# Replacements in a nanobody against a Ruminobacter ATP-binding protein

The target is an ATP-binding protein from Ruminobacter, or possibly one domain of it.

Target sequence: MQFEQNFTNEKDSIDKIHDFIEQHCIECSVDSAKTVKINICADEIISNIVHYSKAHLISVKVSCGSNAMVVISFTDDGIPFNPLLETKEVDTSMPPEERGIGGLGVFLVKKMMKEVSYSRESNTNIFTIAI

The site is a helical surface where acidic side chains lie beside hydrophobic ones, and the binder is a nanobody of 113 residues.

Starting sequence: DVQLVESGGGLVQPGGSLRLSCAASESISSIRMLAWYRQGPGEQRELVAVITGLGGTLYADSVKGRFTISRDNAKNMVYLLMSNLRPEDTAVYYCNRLRYGPWGQGTQVTVSS

Predicted structure:
């Protein structure tokens, strides 16, 4: 099964993305703890897209199938940005929303997910997580 | 911006229970991810528990089985029921949307004999 929806960079889009992911994870029989982990990672991924790729359109795809793995893909129309190449330590003297930009978010995603990947295709960034 | 105000902290003996409350200034029904965090003396702020709009929950390993997060959208409240408290649970507890600032004043929980 695959579900895909486009979102713009608007103030309520992250809550709509969380709803989209949660609804379709339920349809895929994903347990609630995995769904929460996916949405925590989505916050990090969307923050990176907004702040670094400067995208205006974000496509989110939820895939589940015969291999029992749930795959979430984030495609954006911004400039090239691979967050997997960031390794800087986080300055904890800053507020969390400022600290979420860059390496700490990727470290958290790698810790929570089985697979994480990035690609650049057809002038889009594609960031993929699996759990 | 919704404002979230923490309360219900206090001094409690080890093994005791406490319920923290988080009151929102406006409706939380559209807020999908709400969380409790804590910060111990000289420590970094850490995620304690998360609750989603559909009731999904996630807990830090250190509190799993002892703490319960809940939300009451009709009352615009988020709760943290803490049981079997330990000295290492001593911290200022904060309620917030996942990964958003600004932070409130928090509510102090002290577990001491």
């Amino acid at each position: 099964m695959q579900f895909e929806q486009n979102f713009t960079n608007e103030k309520d889009s992250i809550d709509k993305i969380h709803d989209f992911i949660e609804q379709h994870c339920i349809e895929c029989s994903v347990d609630s703890a995995k769904t929460v982990k996916i949405n925590i990672c989505a916050d990090e991924i969307i923050s990176n897209i907004v702040h670094y790729s400067k995208a205006h359109l974000i496509s989110v795809k939820v895939s589940c199938g015969s291999n029992a793995m749930v795959v979430i893909s984030f495609t954006d129309d911004g400039i090239p940005f691979n967050p997997l190449l960031e390794t800087k330590e986080v300055d904890t003297s800053m507020p969390p929303e400022e600290r979420g930009i860059g390496g700490l978010g990727v470290f958290l995603v790698k810790k929570m997910m089985k697979e994480v990947s990035y690609s650049r295709e057809s002038n889009t960034n594609i960031f993929t997580i699996a759990i | 911006d919704v404002q979230l105000v923490e309360s219900g902290g206090g001094l409690v003996q080890p093994g005791g229970s406490l319920r923290l409350s988080c009151a929102a200034s406006e409706s939380i029904s559209s807020i999908r991810m709400l969380a409790w965090y804590r910060q111990g003396p000289g420590e970094q702020r850490e995620l304690v528990a998360v609750i989603t709009g559909l009731g999904g929950t996630l807990y830090a390993d250190s509190v799993k089985g002892r703490f319960t997060i809940s939300r009451d959208n009709a009352k615009n409240m988020v709760y943290l029921l803490m049981s079997n408290l330990r000295p290492e649970d001593t911290a200022v507890y904060y309620c917030n949307r996942l990964r958003y600032g600004p932070w409130g004043q928090g509510t102090q929980v002290t577990v001491s004999s």

At the start, binder Arg32 and Met33 in the CDR1 loop lie against target Asp15, His18, Asp19, Asn39 and Ile40. CDR2 meets target Glu22, Val36 and Lys37, while CDR3 reaches target Asp15, Ile40 and Glu44.

All structures, and all verdicts on whether binding rises, falls or holds, are computed rather than measured. Each step makes replacements in the best binder so far, called the reference, and is compared with it.

## Step 1: p.Gly101Glu

Is p.Gly101Glu likely to harm binding? No, it is likely neutral, and the reference stays.

Binder Gly101 in CDR3 only grazes target Glu97, and the glutamate only grazes target Ile101. The position seems too peripheral for the added charge to matter.

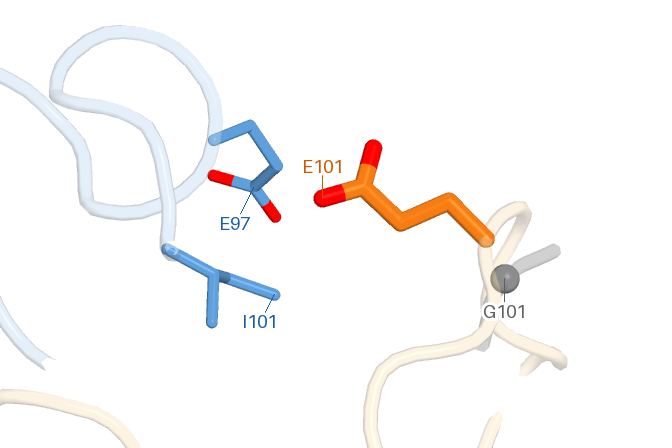
The p.Gly101Glu replacement near target Glu97 and Ile101, with the old residue in gray, the new in orange and target residues in blue. In every panel, a dashed line is a polar contact in that particular model; some don't hold up in repeat predictions, and the text doesn't count them.

## Step 2: p.Gly56Ser

Does the p.Gly56Ser variant retain less predicted affinity than the reference? No, it is predicted to hold more, and it becomes the reference.

Binder Gly56 in CDR2 makes only glancing contact with target Glu22, Ser32 and Val36. Serine hydrogen-bonds to Glu22 and rests against target Thr35, so its small hydroxyl side chain probably fills a gap while giving the carboxylate a partner. Elsewhere, binder Arg32 trades packing against target Asp19 for a salt bridge with Asp15.

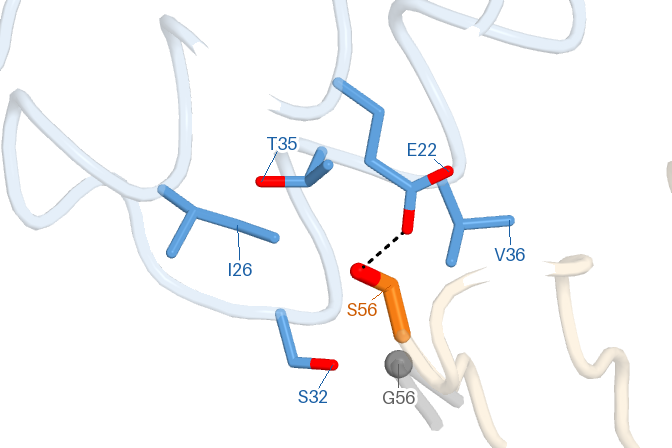
The p.Gly56Ser replacement with target Glu22, Ser32, Thr35 and Val36.

## Step 3: p.Leu54Val/p.Ser56Ala

Does p.Leu54Val/p.Ser56Ala favour binding or disfavour it? It is predicted to disfavour it, and neither replacement is kept.

In CDR2, Leu54 lies against target Glu22, which valine scarcely reaches. Alanine gives up serine's hydrogen bond to Glu22 and its contact with target Thr35. The binder shifts, and its Thr52 also stops hydrogen-bonding to Glu22. A looser hold on this glutamate may explain the loss, though either replacement could be responsible.

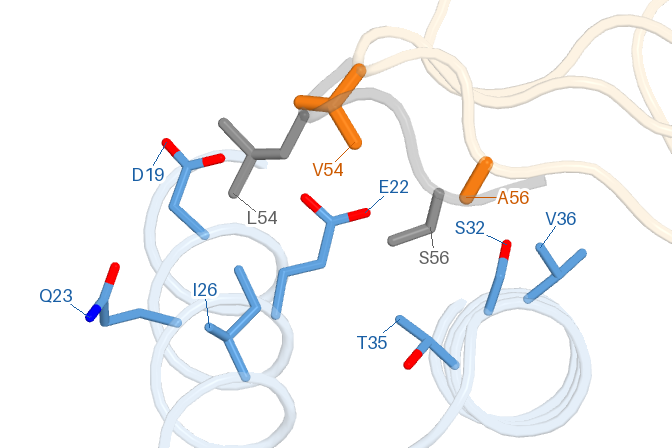
The p.Leu54Val/p.Ser56Ala replacements with target Glu22, Ser32, Thr35 and Val36.

## Step 4: p.Arg32Thr

What happens to binding when the binder carries p.Arg32Thr? It probably stays level, so the reference is unchanged.

Arg32 in CDR1 forms salt bridges with target Asp15 and Asp43 and a hydrogen bond to His18. Threonine hydrogen-bonds to Asp15 through both backbone and side chain, and sits against target Asp15, His18 and Asp19. These close polar contacts appear to make up for the missing charge.

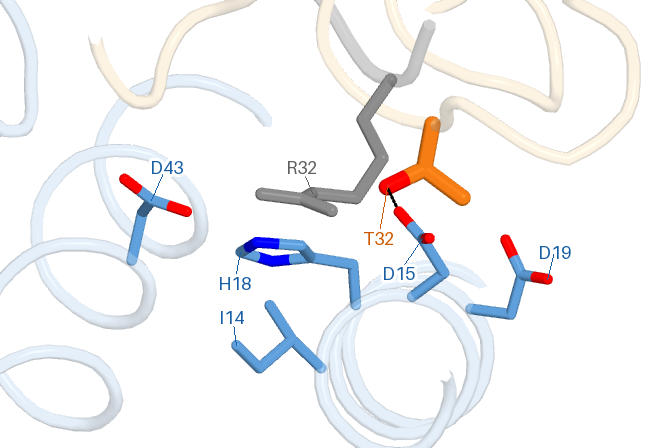
The p.Arg32Thr replacement with target Asp15, His18, Asp19 and Asp43.

## Step 5: p.Ser56Asp

Is p.Ser56Asp likely to be harmful to binding? Yes, likely very harmful, and serine stays.

Binder Ser56 hydrogen-bonds to target Glu22, but the aspartate variant cannot be placed reliably on the target, so its contacts are unknown. Repulsion between neighbouring carboxylates is a plausible cause.

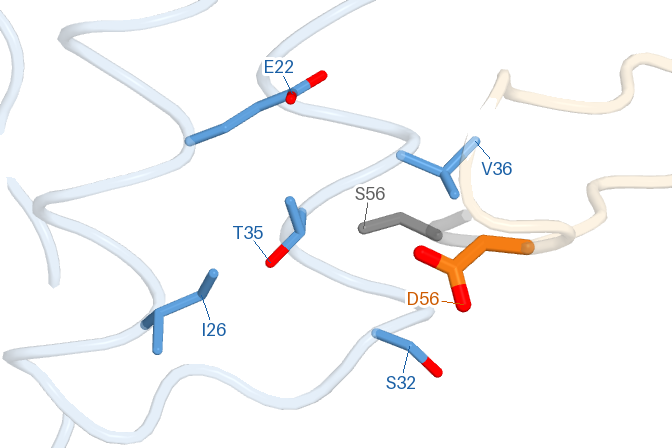
The p.Ser56Asp replacement with target Glu22 and Thr35.

## Step 6: p.Leu58Thr

Is the p.Leu58Thr variant expected to retain less affinity than the reference? Yes, it is expected to retain far less, and it is dropped.

Leu58 in CDR2 covers target Ala33, Val36 and Lys37. The shorter, more polar threonine no longer reaches Lys37, and binder Arg32 loses its salt bridge to target Asp15. Leucine probably supplies hydrophobic cover that matters here, although the change in contacts is modest for so large a loss.

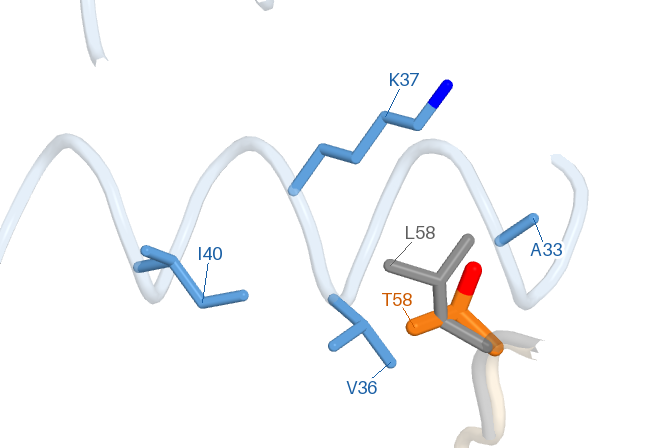
The p.Leu58Thr replacement with target Ala33, Val36 and Lys37.

## Step 7: p.Ser56Tyr

Does p.Ser56Tyr favour or disfavour binding? The prediction is strongly unfavourable, and the reference stands.

Tyrosine lies against target Glu22, Ile26 and Ser32 but lacks serine's hydrogen bond to Glu22. The binder moves, breaking the salt bridges from its Arg32 and Arg99 to target Asp15 and Glu44, and the backbone hydrogen bond from its Thr57 to target Ser32. The ring seems too bulky for this space.

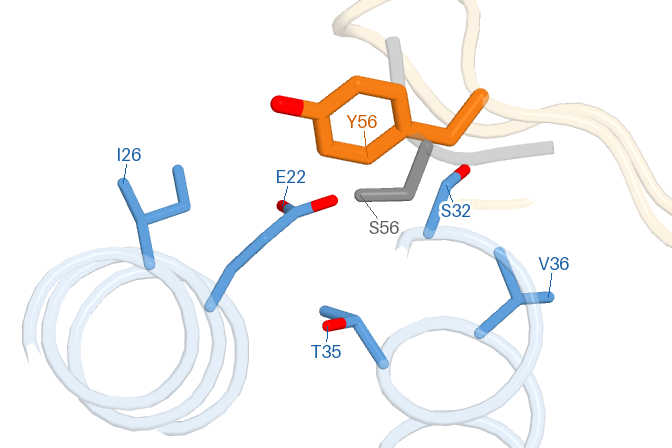
The p.Ser56Tyr replacement with target Glu22, Ile26 and Ser32.

## Step 8: p.Leu54Phe

What becomes of binding with p.Leu54Phe? It probably stays about level, and leucine is retained.

Binder Leu54 contacts target Glu22, whereas phenylalanine spreads across Asp19, Glu22, Gln23 and Ile26. Binder Arg32 and Arg99, however, lose their salt bridges to target Asp15 and Glu44. There appears to be room for a ring, with gains and losses perhaps cancelling.

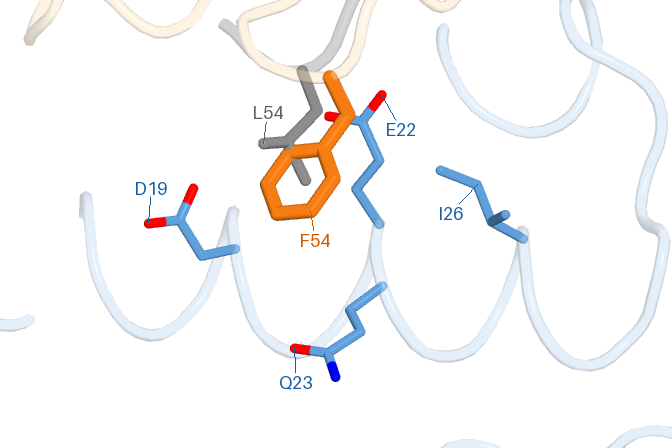
The p.Leu54Phe replacement with target Asp19, Glu22, Gln23 and Ile26.

## Step 9: p.Leu58Phe/p.Arg99Gly

Is p.Leu58Phe/p.Arg99Gly likely to harm binding? Yes, probably severely, and both replacements are discarded.

In the reference, Leu58 rests on target Ala33, Val36 and Lys37, and Arg99 in CDR3 pairs with target Asp43 and Glu44. The variant has no dependable modelled position, so contacts cannot show whether the added bulk, the removed side chain or both are at fault.

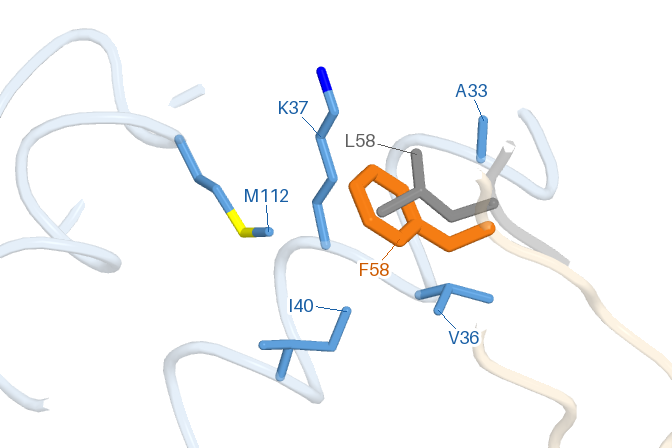
The p.Leu58Phe replacement with target Ala33, Val36, Lys37, Ile40 and Met112.

## Step 10: p.Thr57Tyr/p.Arg99Met

Does the p.Thr57Tyr/p.Arg99Met variant retain less predicted affinity than the reference? No, it is predicted to retain about the same, and it is not carried forward.

Tyrosine in CDR2 preserves the hydrogen bonds that the Thr57 backbone makes to target Ser32 and Ala33, and adds packing against Ser32. Methionine gives up arginine's salt bridges to target Asp43 and Glu44 and finds no lasting partner. Either those bridges contribute little overall or the tyrosine compensates.

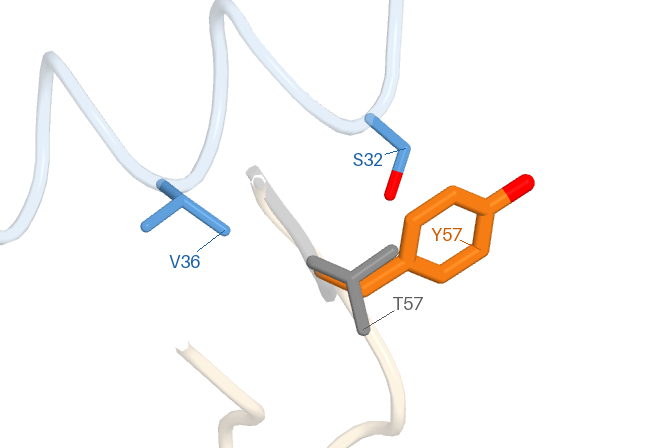
The p.Thr57Tyr replacement with target Ser32 and Val36.

## Step 11: p.Leu54Ile

Does p.Leu54Ile favour binding or disfavour it? It is computed to disfavour it, so leucine stays.

Isoleucine keeps leucine's contact with target Glu22 and adds Ile26, so the contacts do not explain the loss. Branching next to the backbone may suit this loop poorly, which would fit the tolerated phenylalanine and the setback involving valine.

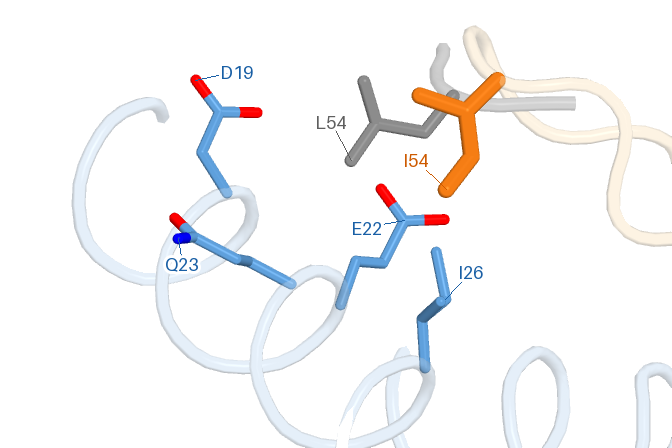
The p.Leu54Ile replacement with target Glu22 and Ile26.

## Step 12: p.Leu58Phe

What happens to binding when the binder carries p.Leu58Phe alone? It probably deteriorates, and the reference is kept.

The ring still touches target Val36 and Lys37 but leaves Ala33 for Ile40 and Met112. The binder settles differently, and its Arg32 and Arg99 lose their salt bridges to target Asp15 and Glu44. Together with the threonine result, this suggests that position 58 needs leucine's size and shape as well as its hydrophobicity.

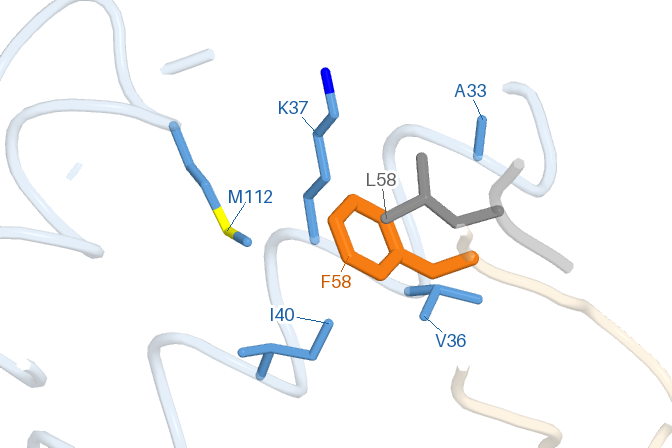
The p.Leu58Phe replacement with target Ala33, Val36, Lys37, Ile40 and Met112.

## Step 13: p.Leu98Tyr

Is p.Leu98Tyr likely to be harmful to binding? No, it is likely neutral, leaving the reference as it is.

Leu98 in CDR3 leans on target Ile40. Tyrosine does too and extends to target Asp43, while binder Arg32 loses its salt bridge to target Asp15. Either side chain seems able to cover Ile40 adequately.

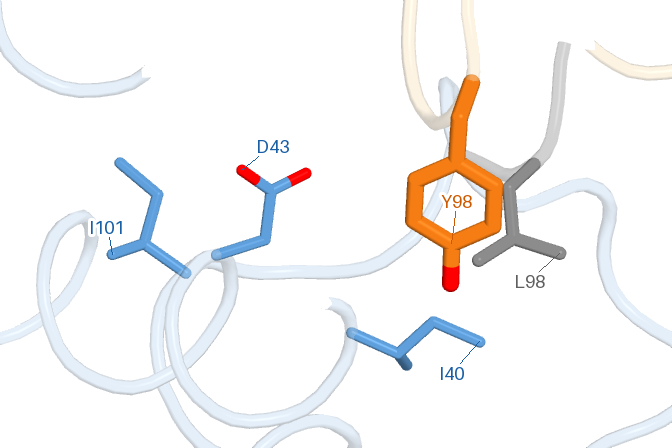
The p.Leu98Tyr replacement with target Ile40, Asp43 and Ile101.

## Step 14: p.Leu54Asn

Is the p.Leu54Asn variant expected to retain less affinity than the reference? Yes, its predicted affinity is lower, and it is set aside.

Asparagine is close to leucine in size but polar, and it only brushes target Glu22. The binder shifts, its Thr52 and Ser56 lose their hydrogen bonds to Glu22, and its Val50 slides from target Val36 to Ile40. A well-fitting hydrophobic residue at 54 may steady those hydrogen bonds.

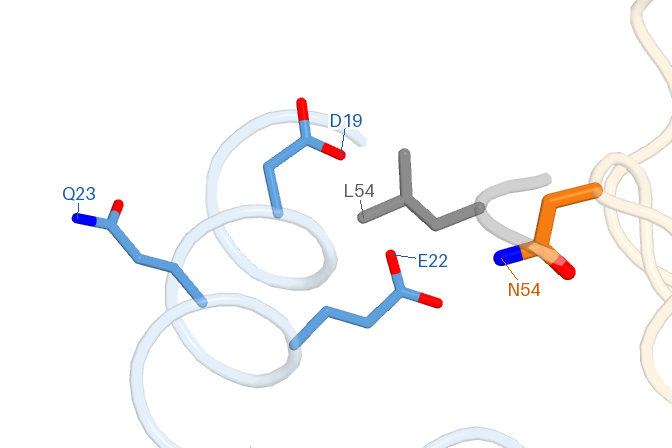
The p.Leu54Asn replacement with target Asp19, Glu22 and Gln23.

## Step 15: p.Met33Asn/p.Ser56Gly

Does p.Met33Asn/p.Ser56Gly favour or disfavour binding? It is predicted to disfavour it, and neither replacement is adopted.

Binder Met33 lies against target Asn39, Ile40 and Asp43. Asparagine loses Asn39 but hydrogen-bonds to the Ile40 backbone, while glycine forfeits serine's contacts with target Glu22 and Thr35. The binder moves, and its Thr52 and Thr57 lose hydrogen bonds to target Glu22 and Ser32. Undoing step 2 could account for the decline, so asparagine's own effect is uncertain.

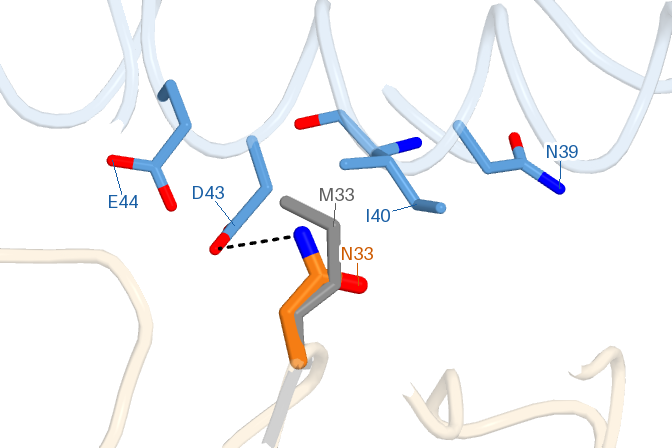
The p.Met33Asn replacement with target Asn39, Ile40 and Asp43, the old binder overlaid on the new pose.

## Step 16: p.Arg99Phe

What happens to binding with p.Arg99Phe? It probably improves, and this variant becomes the reference.

Arginine's salt bridges to target Asp43 and Glu44 give way to a ring resting against target Leu108, and the binder adjusts its position. Exposed salt bridges compete with water, so burying hydrophobic surface may be worth more. Methionine made no stable contact here, which suggests that the ring's shape matters too.

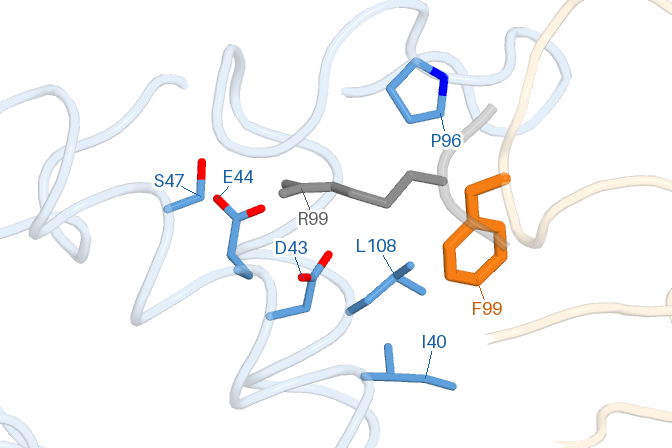
The p.Arg99Phe replacement with target Asp43, Glu44 and Leu108.

## Step 17: p.Ser56His

Is p.Ser56His likely to harm binding? Yes, it is likely very harmful, and serine remains.

Binder Ser56 now hydrogen-bonds to target Glu22 through both backbone and side chain, and touches Thr35. With histidine, no trustworthy arrangement of the complex emerges. As with tyrosine, crowding is a reasonable guess.

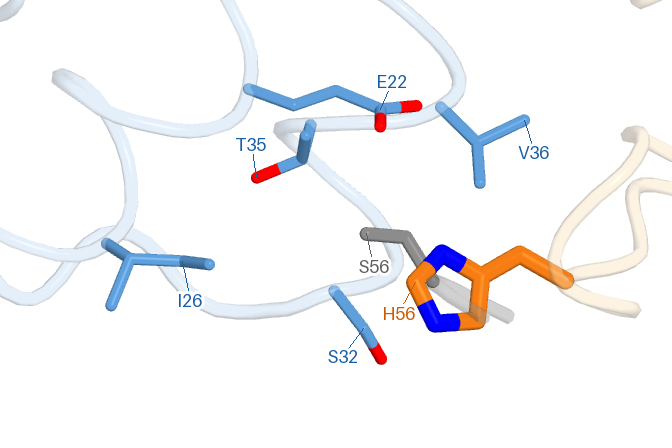
The p.Ser56His replacement with target Glu22 and Thr35.

## Step 18: p.Met33Phe/p.Gly53Lys

Does the p.Met33Phe/p.Gly53Lys variant retain less predicted affinity than the reference? No, it is predicted to hold more, and both replacements are kept.

Phenylalanine preserves methionine's contacts with target Asn39 and Ile40 and adds His18 and Asp43. In CDR2, where Gly53 has no consistent partner, lysine forms salt bridges with target Asp15 and Asp19. Binder Arg32 exchanges its bridge to target Asp43 for bridges to Asp19 and Glu22. Fuller packing and complementary charge may both help, but their effects cannot be separated.

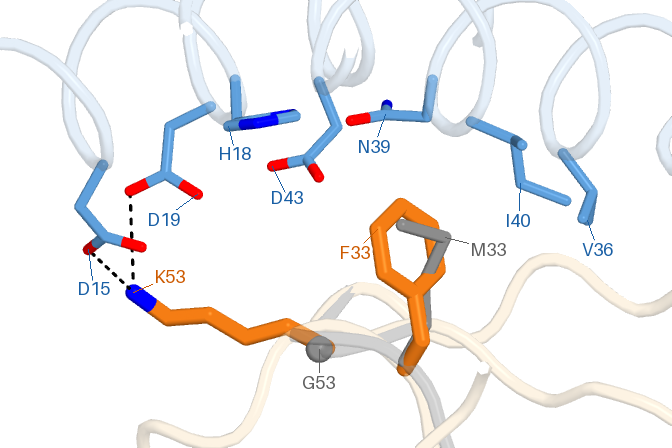
The p.Met33Phe/p.Gly53Lys replacements with target Asp15, His18, Asp19, Asn39, Ile40 and Asp43.

## The final design

The best design carries p.Met33Phe/p.Gly53Lys/p.Gly56Ser/p.Arg99Phe. It is predicted to bind far better than the starting nanobody, and its interface is modelled with confidence.

Final sequence: DVQLVESGGGLVQPGGSLRLSCAASESISSIRFLAWYRQGPGEQRELVAVITKLGSTLYADSVKGRFTISRDNAKNMVYLLMSNLRPEDTAVYYCNRLFYGPWGQGTQVTVSS

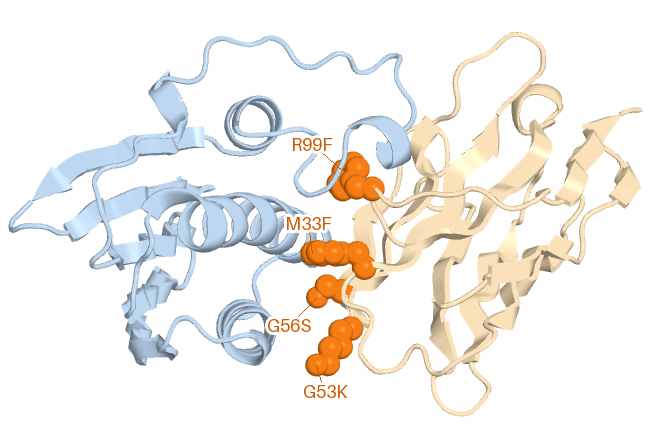
The whole final complex, with the target in pale blue, the binder in pale orange and side chains that differ from the start as orange spheres.

## What this target wants from a binder

The predictions favour a closely fitted CDR2. Binder Thr52 and a small serine at 56 offer hydroxyls to target Glu22, with leucine or phenylalanine alongside at 54. Leucine at 58 covers target Ala33, Val36 and Lys37, while binder position 57 hydrogen-bonds through its backbone.

Around this core, they favour phenylalanine at binder position 99 against target Leu108. They also favour, as a pair, binder Phe33 over target His18 and Ile40 and binder Lys53 beside target Asp15 and Asp19. Binder positions 32, 98 and 101 appear more forgiving, accepting threonine, tyrosine and glutamate respectively.

In the binder, the predictions argue against an acid or a ring at 56, a short polar or aromatic residue at 58, and a polar or β-branched residue at 54.